The surface in question, on an ArnR1-like winged helix-turn-helix domain-containing protein from the TACK group, is mostly helical. It mixes nonpolar side chains with positively charged ones and takes in a loop near the N-terminus.

Target sequence: MTSEIFPNPIDISISERRSKLDILITVLKSIQGGMDKPTRIMYAANMSWNSTQKVFADLLRQELIYVTEEQGARRAKKRYHLTDKGMNVLDYFQGASSLLNA

The starting design, a 75-residue minibinder: SRRRRQLRRIKRLLEPIKRERRRALARRAGEGEDEEVEEMAAMVEIEIDDDFLSRYSIRELVEIAFTYLYYWILQ

Backbone model:
Amino acid sequence: MTSEIFPNPIDISISERRSKLDILITVLKSIQGGMDKPTRIMYAANMSWNSTQKVFADLLRQELIYVTEEQGARRAKKRYHLTDKGMNVLDYFQGASSLLNA
Amino acid sequence: SRRRRQLRRIKRLLEPIKRERRRALARRAGEGEDEEVEEMAAMVEIEIDDDFLSRYSIRELVEIAFTYLYYWILQ
């Protein structure tokens, strides 16, 4: 009789953080597709305004996006853009994803 | 073959991210341990060779790549 325990070198709990990654990737994809206005990105990602602001803060902190402000109107208008790091993250994700869909 | 090509693509994805995580892990080791640091250490110690690649399906290997990406973007 034998009883063996095979340790998984990758903890399953790590994969549960995948949903956070998917949210960040969805926003990055929206920006890559040409959306630079925060309300358009919010609607495309199907998020509340509060959630959108938290995601933008995370993406800015991680240097995946940067923000510019346009002048000329009575209200400042923020525009969001991918950094080189943000584009590389999307490339990596899409490369990995394509292996599942090949 | 198709599987061998997929495994080469996965290996190319995993090796560069592992190197960046090793560097990040070394910087964080003195800040105190938590579950995420321990999990990252385990992932960095995994050798990606033919034996490792043969133990997992393509889907499982892609999940490992997503996990490395997650830790890369948290830096």
């Amino acid at each position: 009789m034998t009883s063996e325990i095979f340790p998984n070198p990758i903890d399953i709990s790590i994969s549960e953080r995948r949903s956070k990654l998917d949210i960040l990737i969805t926003v990055l994809k929206s920006i890559q597709g040409g959306m630079d206005k925060p309300t358009r990105i919010m609607y495309a990602a199907n998020m509340s305004w509060n959630s959108t602001q938290k995601v933008f803060a995370d993406l800015l902190r991680q240097e995946l996006i940067y923000v510019t402000e346009e002048q000329g109107a009575r209200r400042a208008k923020k525009r969001y853009h991918l950094t080189d790091k943000g584009m590389n993250v999307l490339d990596y994700f899409q490369g990995a994803s394509s292996l599942l869909n090949a | 073959s198709r599987r061998r090509r997929q495994l080469r693509r996965i290996k190319r994805l995993l090796e560069p991210i592992k190197r960046e995580r090793r560097r990040a892990l070394a910087r964080r080791a003195g800040e105190g341990e938590d579950e995420e640091v321990e999990e990252m250490a385990a992932m960095v110690e995994i050798e990606i060779d033919d034996d490792f690649l043969s133990r997992y399906s393509i889907r499982e290997l892609v999940e490992i790549a997503f996990t490395y990406l997650y830790y890369w973007i948290l830096q």

Every structure and outcome here is computational, a prediction from a modeled interface rather than a measurement.

## Mutant 1: Q6K

Binder Gln6 sits in helix 1. The starting design has no reliable placement on the target, so this glutamine has no contacts to describe. Honestly, the Q6K mutant looks like an improvement in predicted binding.

Lys6 rests against target Leu99 and Ala102 and hydrogen-bonds to their backbone. A positive side chain probably suits the exposed carbonyls where the target's last helix ends. This mutant becomes the running best.

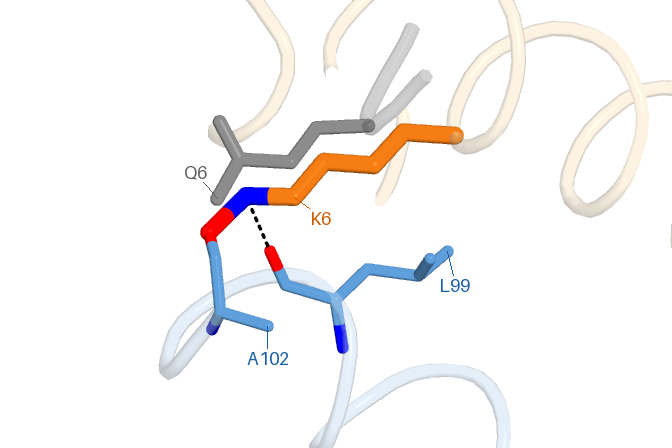
Q6K beside target Leu99 and Ala102, with the old side chain gray, the new one orange and target residues blue. The close-ups each come from a single predicted structure, whose polar contacts are dashed; the text counts only contacts that most of the models share.

## Mutant 2: R59V+W72F

Both edits shrink side chains in binder helix 4, where Arg59 touches target Leu100 and Trp72 lies against target Lys85 and Val89. Seemingly, this variant's predicted affinity is lower than that of the running best.

The binder no longer settles into a convincing position. The smaller residues may fall short of their partners, though neither edit can be blamed separately. Both are dropped.

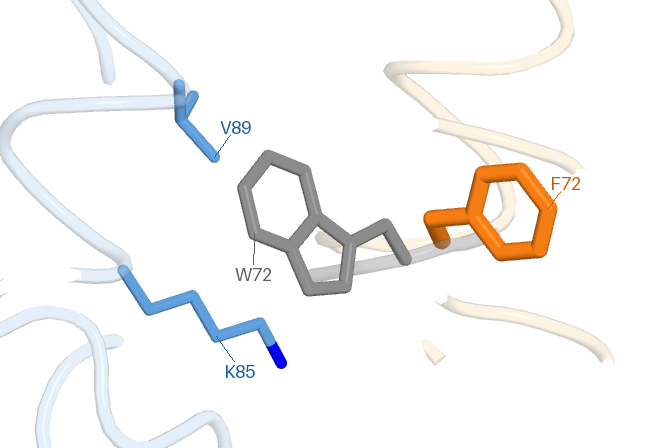
W72F with target Lys85 and Val89.

## Mutant 3: L13I+Y71F

Binder Leu13, in helix 1, touches target Tyr92 and Ala96, while binder Tyr71, in helix 4, hydrogen-bonds to target Arg17. The model says L13I+Y71F strengthens the interface.

Ile13 keeps both partners and adds target Gly95. Phe71, lacking the hydroxyl, leans against Arg17 instead. Elsewhere, binder Pro16 meets target Tyr92 and binder Met43 meets target Ile5. Closer nonpolar packing may explain the gain, and both edits carry forward.

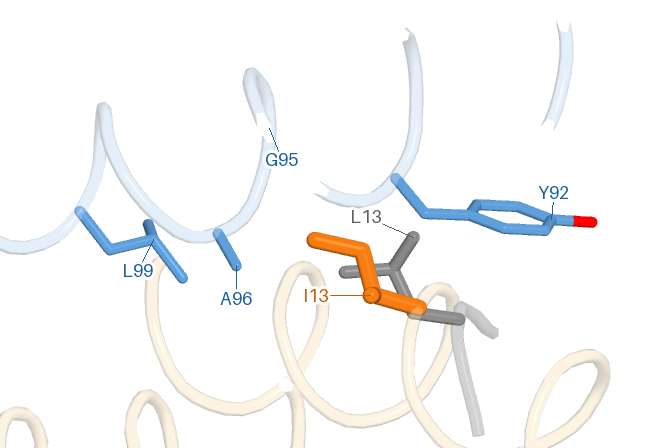
L13I among target Tyr92, Gly95, Ala96 and Leu99.

## Mutant 4: P16M+Y56I

Pro16, in binder helix 1, contacts target Tyr92, and Tyr56, in a binder loop, contacts target Phe6. Introducing P16M+Y56I is predicted to leave binding about where it is.

Met16 still reaches Tyr92, but Ile56 has no lasting partner. Binder Ile10 picks up target Ala96 while binder Met43 loses target Ile5, so gains and losses may cancel. Neither edit is kept.

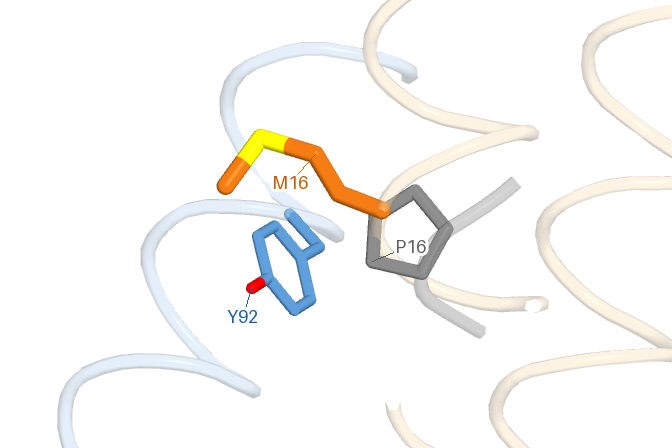
P16M next to target Tyr92.

## Mutant 5: F52I+F66L

Phe52, in binder helix 3, has no consistent target contact at this stage. Phe66, in helix 4, nestles among target Arg18, Phe93, Ala96 and Ser97. In the prediction, F52I+F66L looks like a big step backward.

No trustworthy bound arrangement emerges. Removing both rings could disturb the interface and the binder's own packing together. The running best stands.

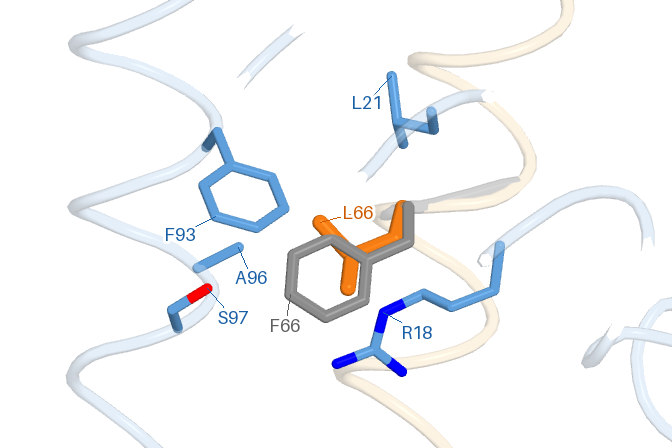
F66L, one edit of the pair, with target Arg18, Leu21, Phe93, Ala96 and Ser97.

## Mutant 6: F66L

Now binder Phe66 changes alone, from the same seat against target Arg18, Phe93, Ala96 and Ser97. The F66L variant's computed affinity is lower than the running best's.

Again the binder's placement is uncertain, perhaps because leucine fills less space than the ring. The drop is milder than with the pair, suggesting that F52I does harm of its own there. F66L is set aside.

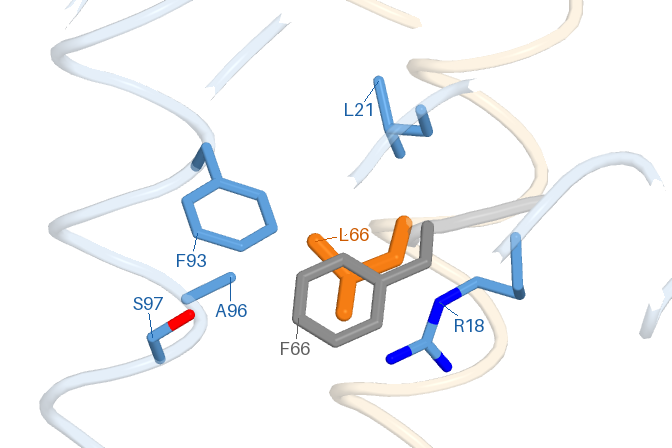
F66L facing target Arg18, Leu21, Phe93, Ala96 and Ser97.

## Mutant 7: E60M

Glu60, in binder helix 4, makes no persistent contact with the target in the running best. The model says E60M greatly weakens the interface.

The mutant cannot be placed with confidence, and the contacts do not explain why. The glutamate may help stabilize the start of its helix, as acidic residues often do. It stays.

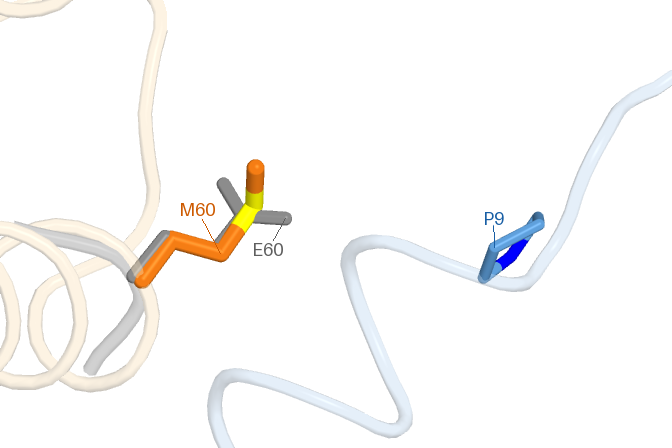
E60M near target Pro9.

## Mutant 8: Y56A+F66Q

Binder Tyr56 touches target Phe6, and binder Phe66 occupies the patch around target Phe93 and Ala96. Introducing Y56A+F66Q is expected to lower binding sharply.

There is no dependable complex to inspect. Alanine removes a ring from the loop and glutamine brings a polar amide to a largely oily patch, so either could contribute. Both are discarded.

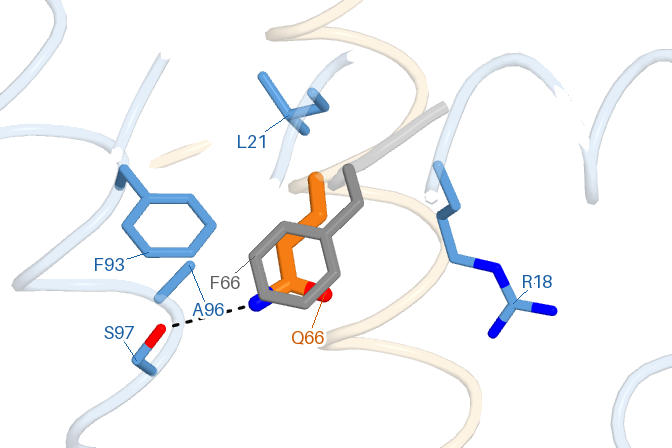
F66Q with target Arg18, Leu21, Phe93, Ala96 and Ser97.

## Mutant 9: Y56V

This edit changes only binder Tyr56, the loop residue lying against target Phe6. Honestly, Y56V looks like a large setback for predicted binding.

The binder loses its well-defined position. Valine may be too small to support this loop. An aromatic ring is not clearly required, however, since isoleucine is tolerated here alongside P16M. Tyr56 remains.

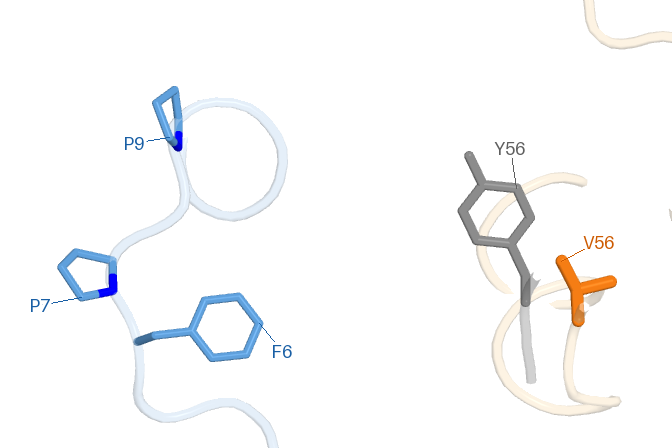
Y56V beside target Phe6, Pro7 and Pro9.

## Mutant 10: I17L

Ile17, in binder helix 1, rests on target Tyr92. Seemingly, the I17L variant's modeled affinity is far higher than that of the running best.

Leu17 touches the same tyrosine, so new partners do not explain the jump. Leucine branches farther from the backbone and favors helices more than isoleucine does, which may improve the fit against the ring. I17L joins the running best.

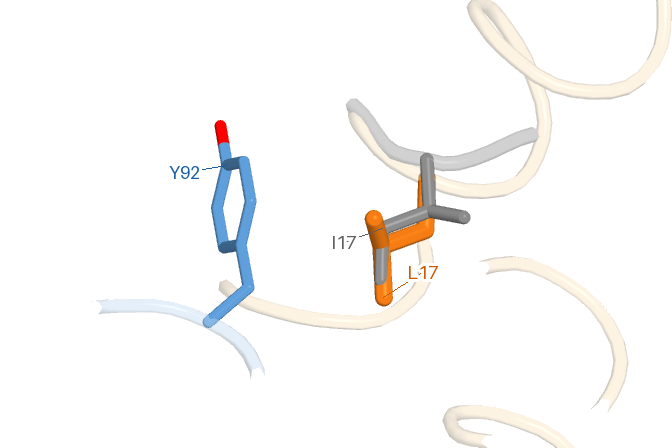
I17L against target Tyr92.

## Mutant 11: P16G+R21A

In binder helix 1, Pro16 contacts target Tyr92, while Arg21 has no regular partner on the target. The model says P16G+R21A strengthens the interface.

Gly16 only grazes Tyr92, and Ala21 stays unengaged. Elsewhere, binder Glu36 meets target Arg17 and binder Arg55 meets target Phe6. Binder Phe66 loses target Ser97, and binder Arg27 approaches target Lys85, a like charge. Removing proline might let the helix settle differently, but the edits are not tested separately. Both carry forward.

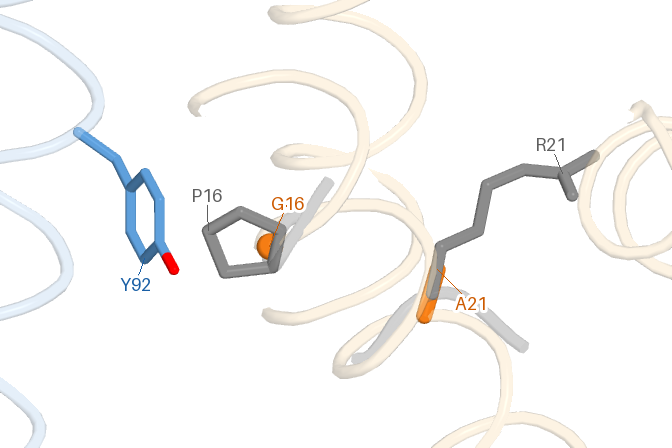
P16G and R21A, shown with target Tyr92.

## Mutant 12: E36Q+F66D

Glu36, in binder helix 2, forms a salt bridge with target Arg17, and binder Phe66 now touches target Arg18, Leu21 and Phe93. Introducing E36Q+F66D is predicted to cut binding steeply.

Gln36 lets go of the target. Asp66 forms a salt bridge with Arg18 and keeps Leu21, but loses Phe93. Meanwhile, binder Glu63 loses its own bridge to Arg18, and binder Tyr56 and Glu60 lose contact with target Pro9. The new charge pair apparently cannot repay these losses, and neither edit is kept.

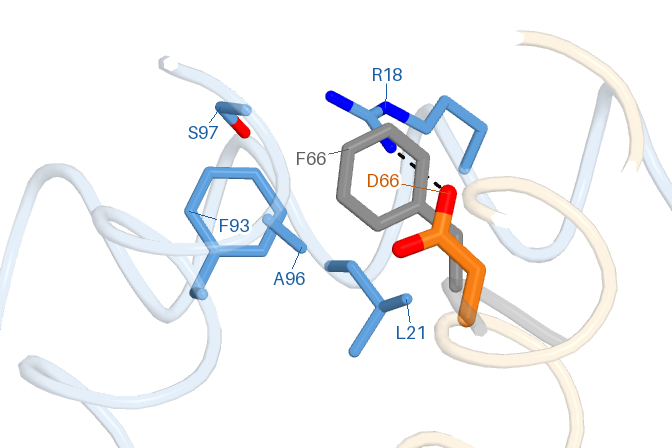
F66D among target Arg18, Leu21, Phe93, Ala96 and Ser97.

## Mutant 13: E36H+I73V

Binder Glu36 pairs with target Arg17, while Ile73, in binder helix 4, touches target Leu21, Leu24, Leu64 and Val89. For predicted binding, E36H+I73V looks like a wash.

His36 hydrogen-bonds to Arg17, and Val73 retains only Leu24 and Leu64. Each replacement may preserve enough of the original chemistry to get by. The running best is unchanged.

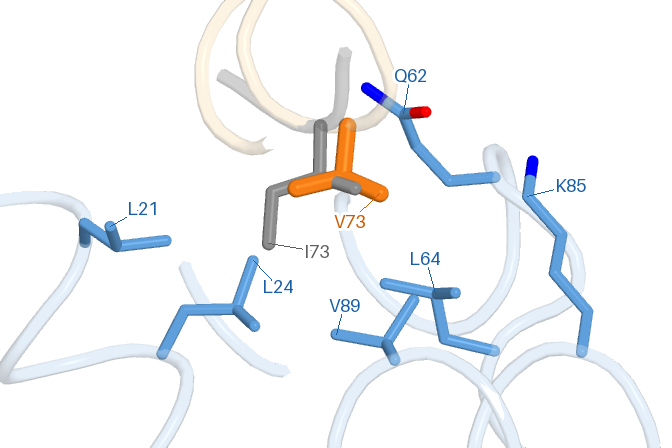
I73V with target Leu21, Leu24, Gln62, Leu64, Lys85 and Val89.

## Mutant 14: F66L

F66L returns, now in a binder carrying I17L and P16G+R21A, where Phe66 contacts target Arg18, Leu21 and Phe93. Its predicted affinity seems about the same as the running best's.

Leu66 keeps those partners. The same edit hurts in mutant 6, so the intervening changes probably make the interface less reliant on the ring. Phe66 is retained.

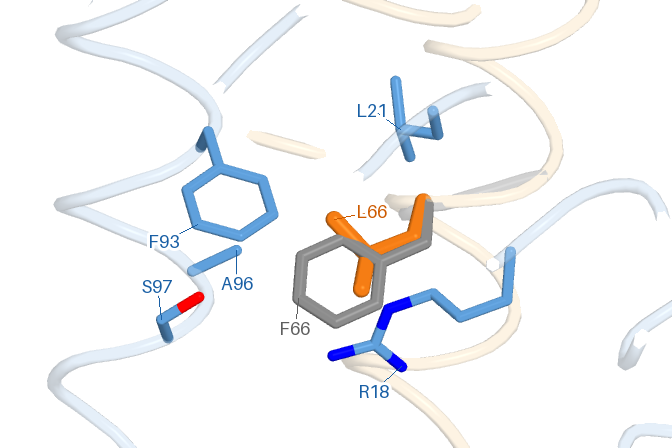
F66L beside target Arg18, Leu21, Phe93, Ala96 and Ser97.

## Mutant 15: I13L

Binder Ile13, which touches target Gly95 and Ala96, reverts to leucine. The model says I13L leaves the interface about as strong as before.

Leu13 holds those contacts and adds target Tyr92, while binder Glu36 stops packing against target Arg17. Either isomer seems to serve. That hints at a role for Y71F in mutant 3, though the binder has changed since. The reversion is not adopted.

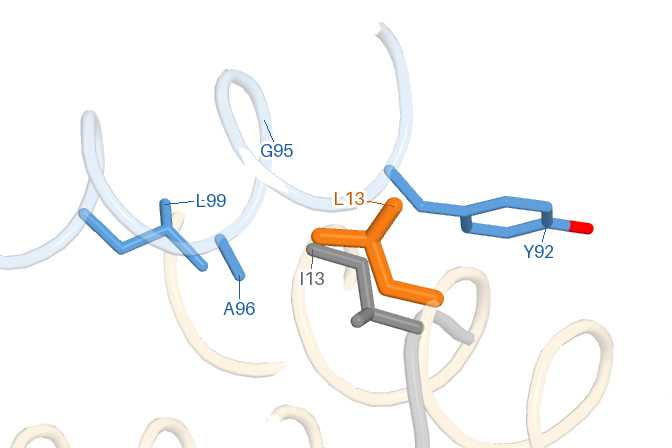
I13L with target Tyr92, Gly95, Ala96 and Leu99.

## Mutant 16: A42M

Ala42, in binder helix 2, just brushes target Ile5. Introducing A42M is expected to leave binding essentially unchanged.

Met42 finds no stable contact, perhaps because the target's N-terminal tail offers little to settle against. The edit is left out.

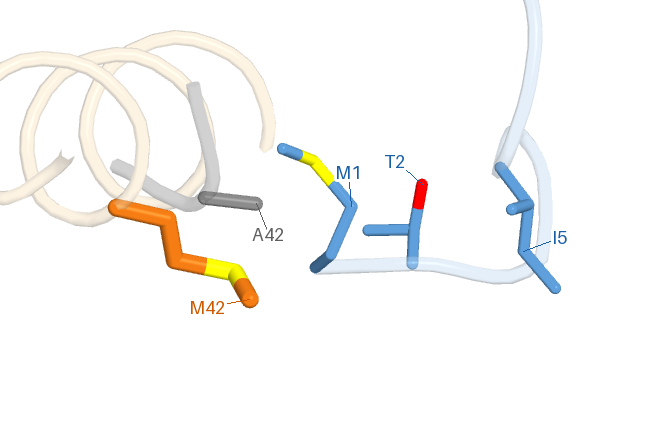
A42M near target Met1, Thr2 and Ile5.

## What this target wants

The best design overall is mutant 11, carrying Q6K+L13I+P16G+I17L+R21A+Y71F. Its predicted binding is far better than the starting design's, and its interface is modeled with confidence.

Final sequence: SRRRRKLRRIKRILEGLKREARRALARRAGEGEDEEVEEMAAMVEIEIDDDFLSRYSIRELVEIAFTYLYFWILQ

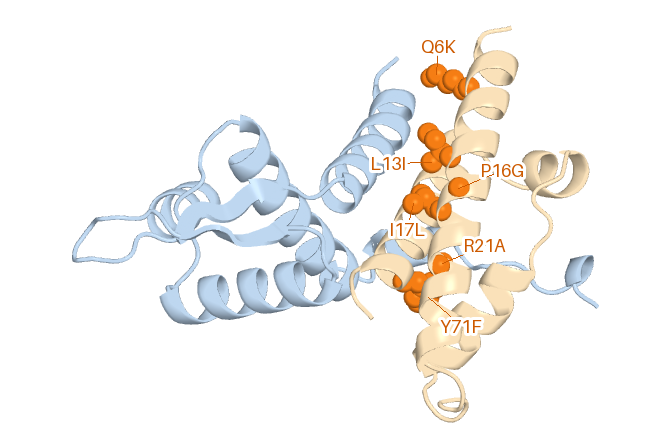
The whole final complex, with the target pale blue, the binder pale orange and side chains that differ from the start as orange spheres.

The predictions favor a binder whose helix 1 follows the target's last helix: lysine at position 6 for the backbone of target Leu99, isoleucine or leucine at 13 over target Gly95 and Ala96, and especially leucine at 17 against target Tyr92. Glycine at 16 and alanine at 21 are favored as a pair.

On helix 4, they favor a nonpolar face. Binder position 66 takes phenylalanine against target Leu21 and Phe93, with leucine tolerated only in the later design, while binder Trp72 and Ile73 cover target Val89. Binder Glu36 and Glu39 pair with target Arg17, which also supports binder Phe71, and binder Glu63 pairs with target Arg18.

The predictions argue against valine at binder position 56 and methionine at 60. Polar residues at 66, F52I and R59V+W72F also fare poorly, though only combinations are tested. Even a residue with no steady target partner, like Glu60 early on, may be costly to replace.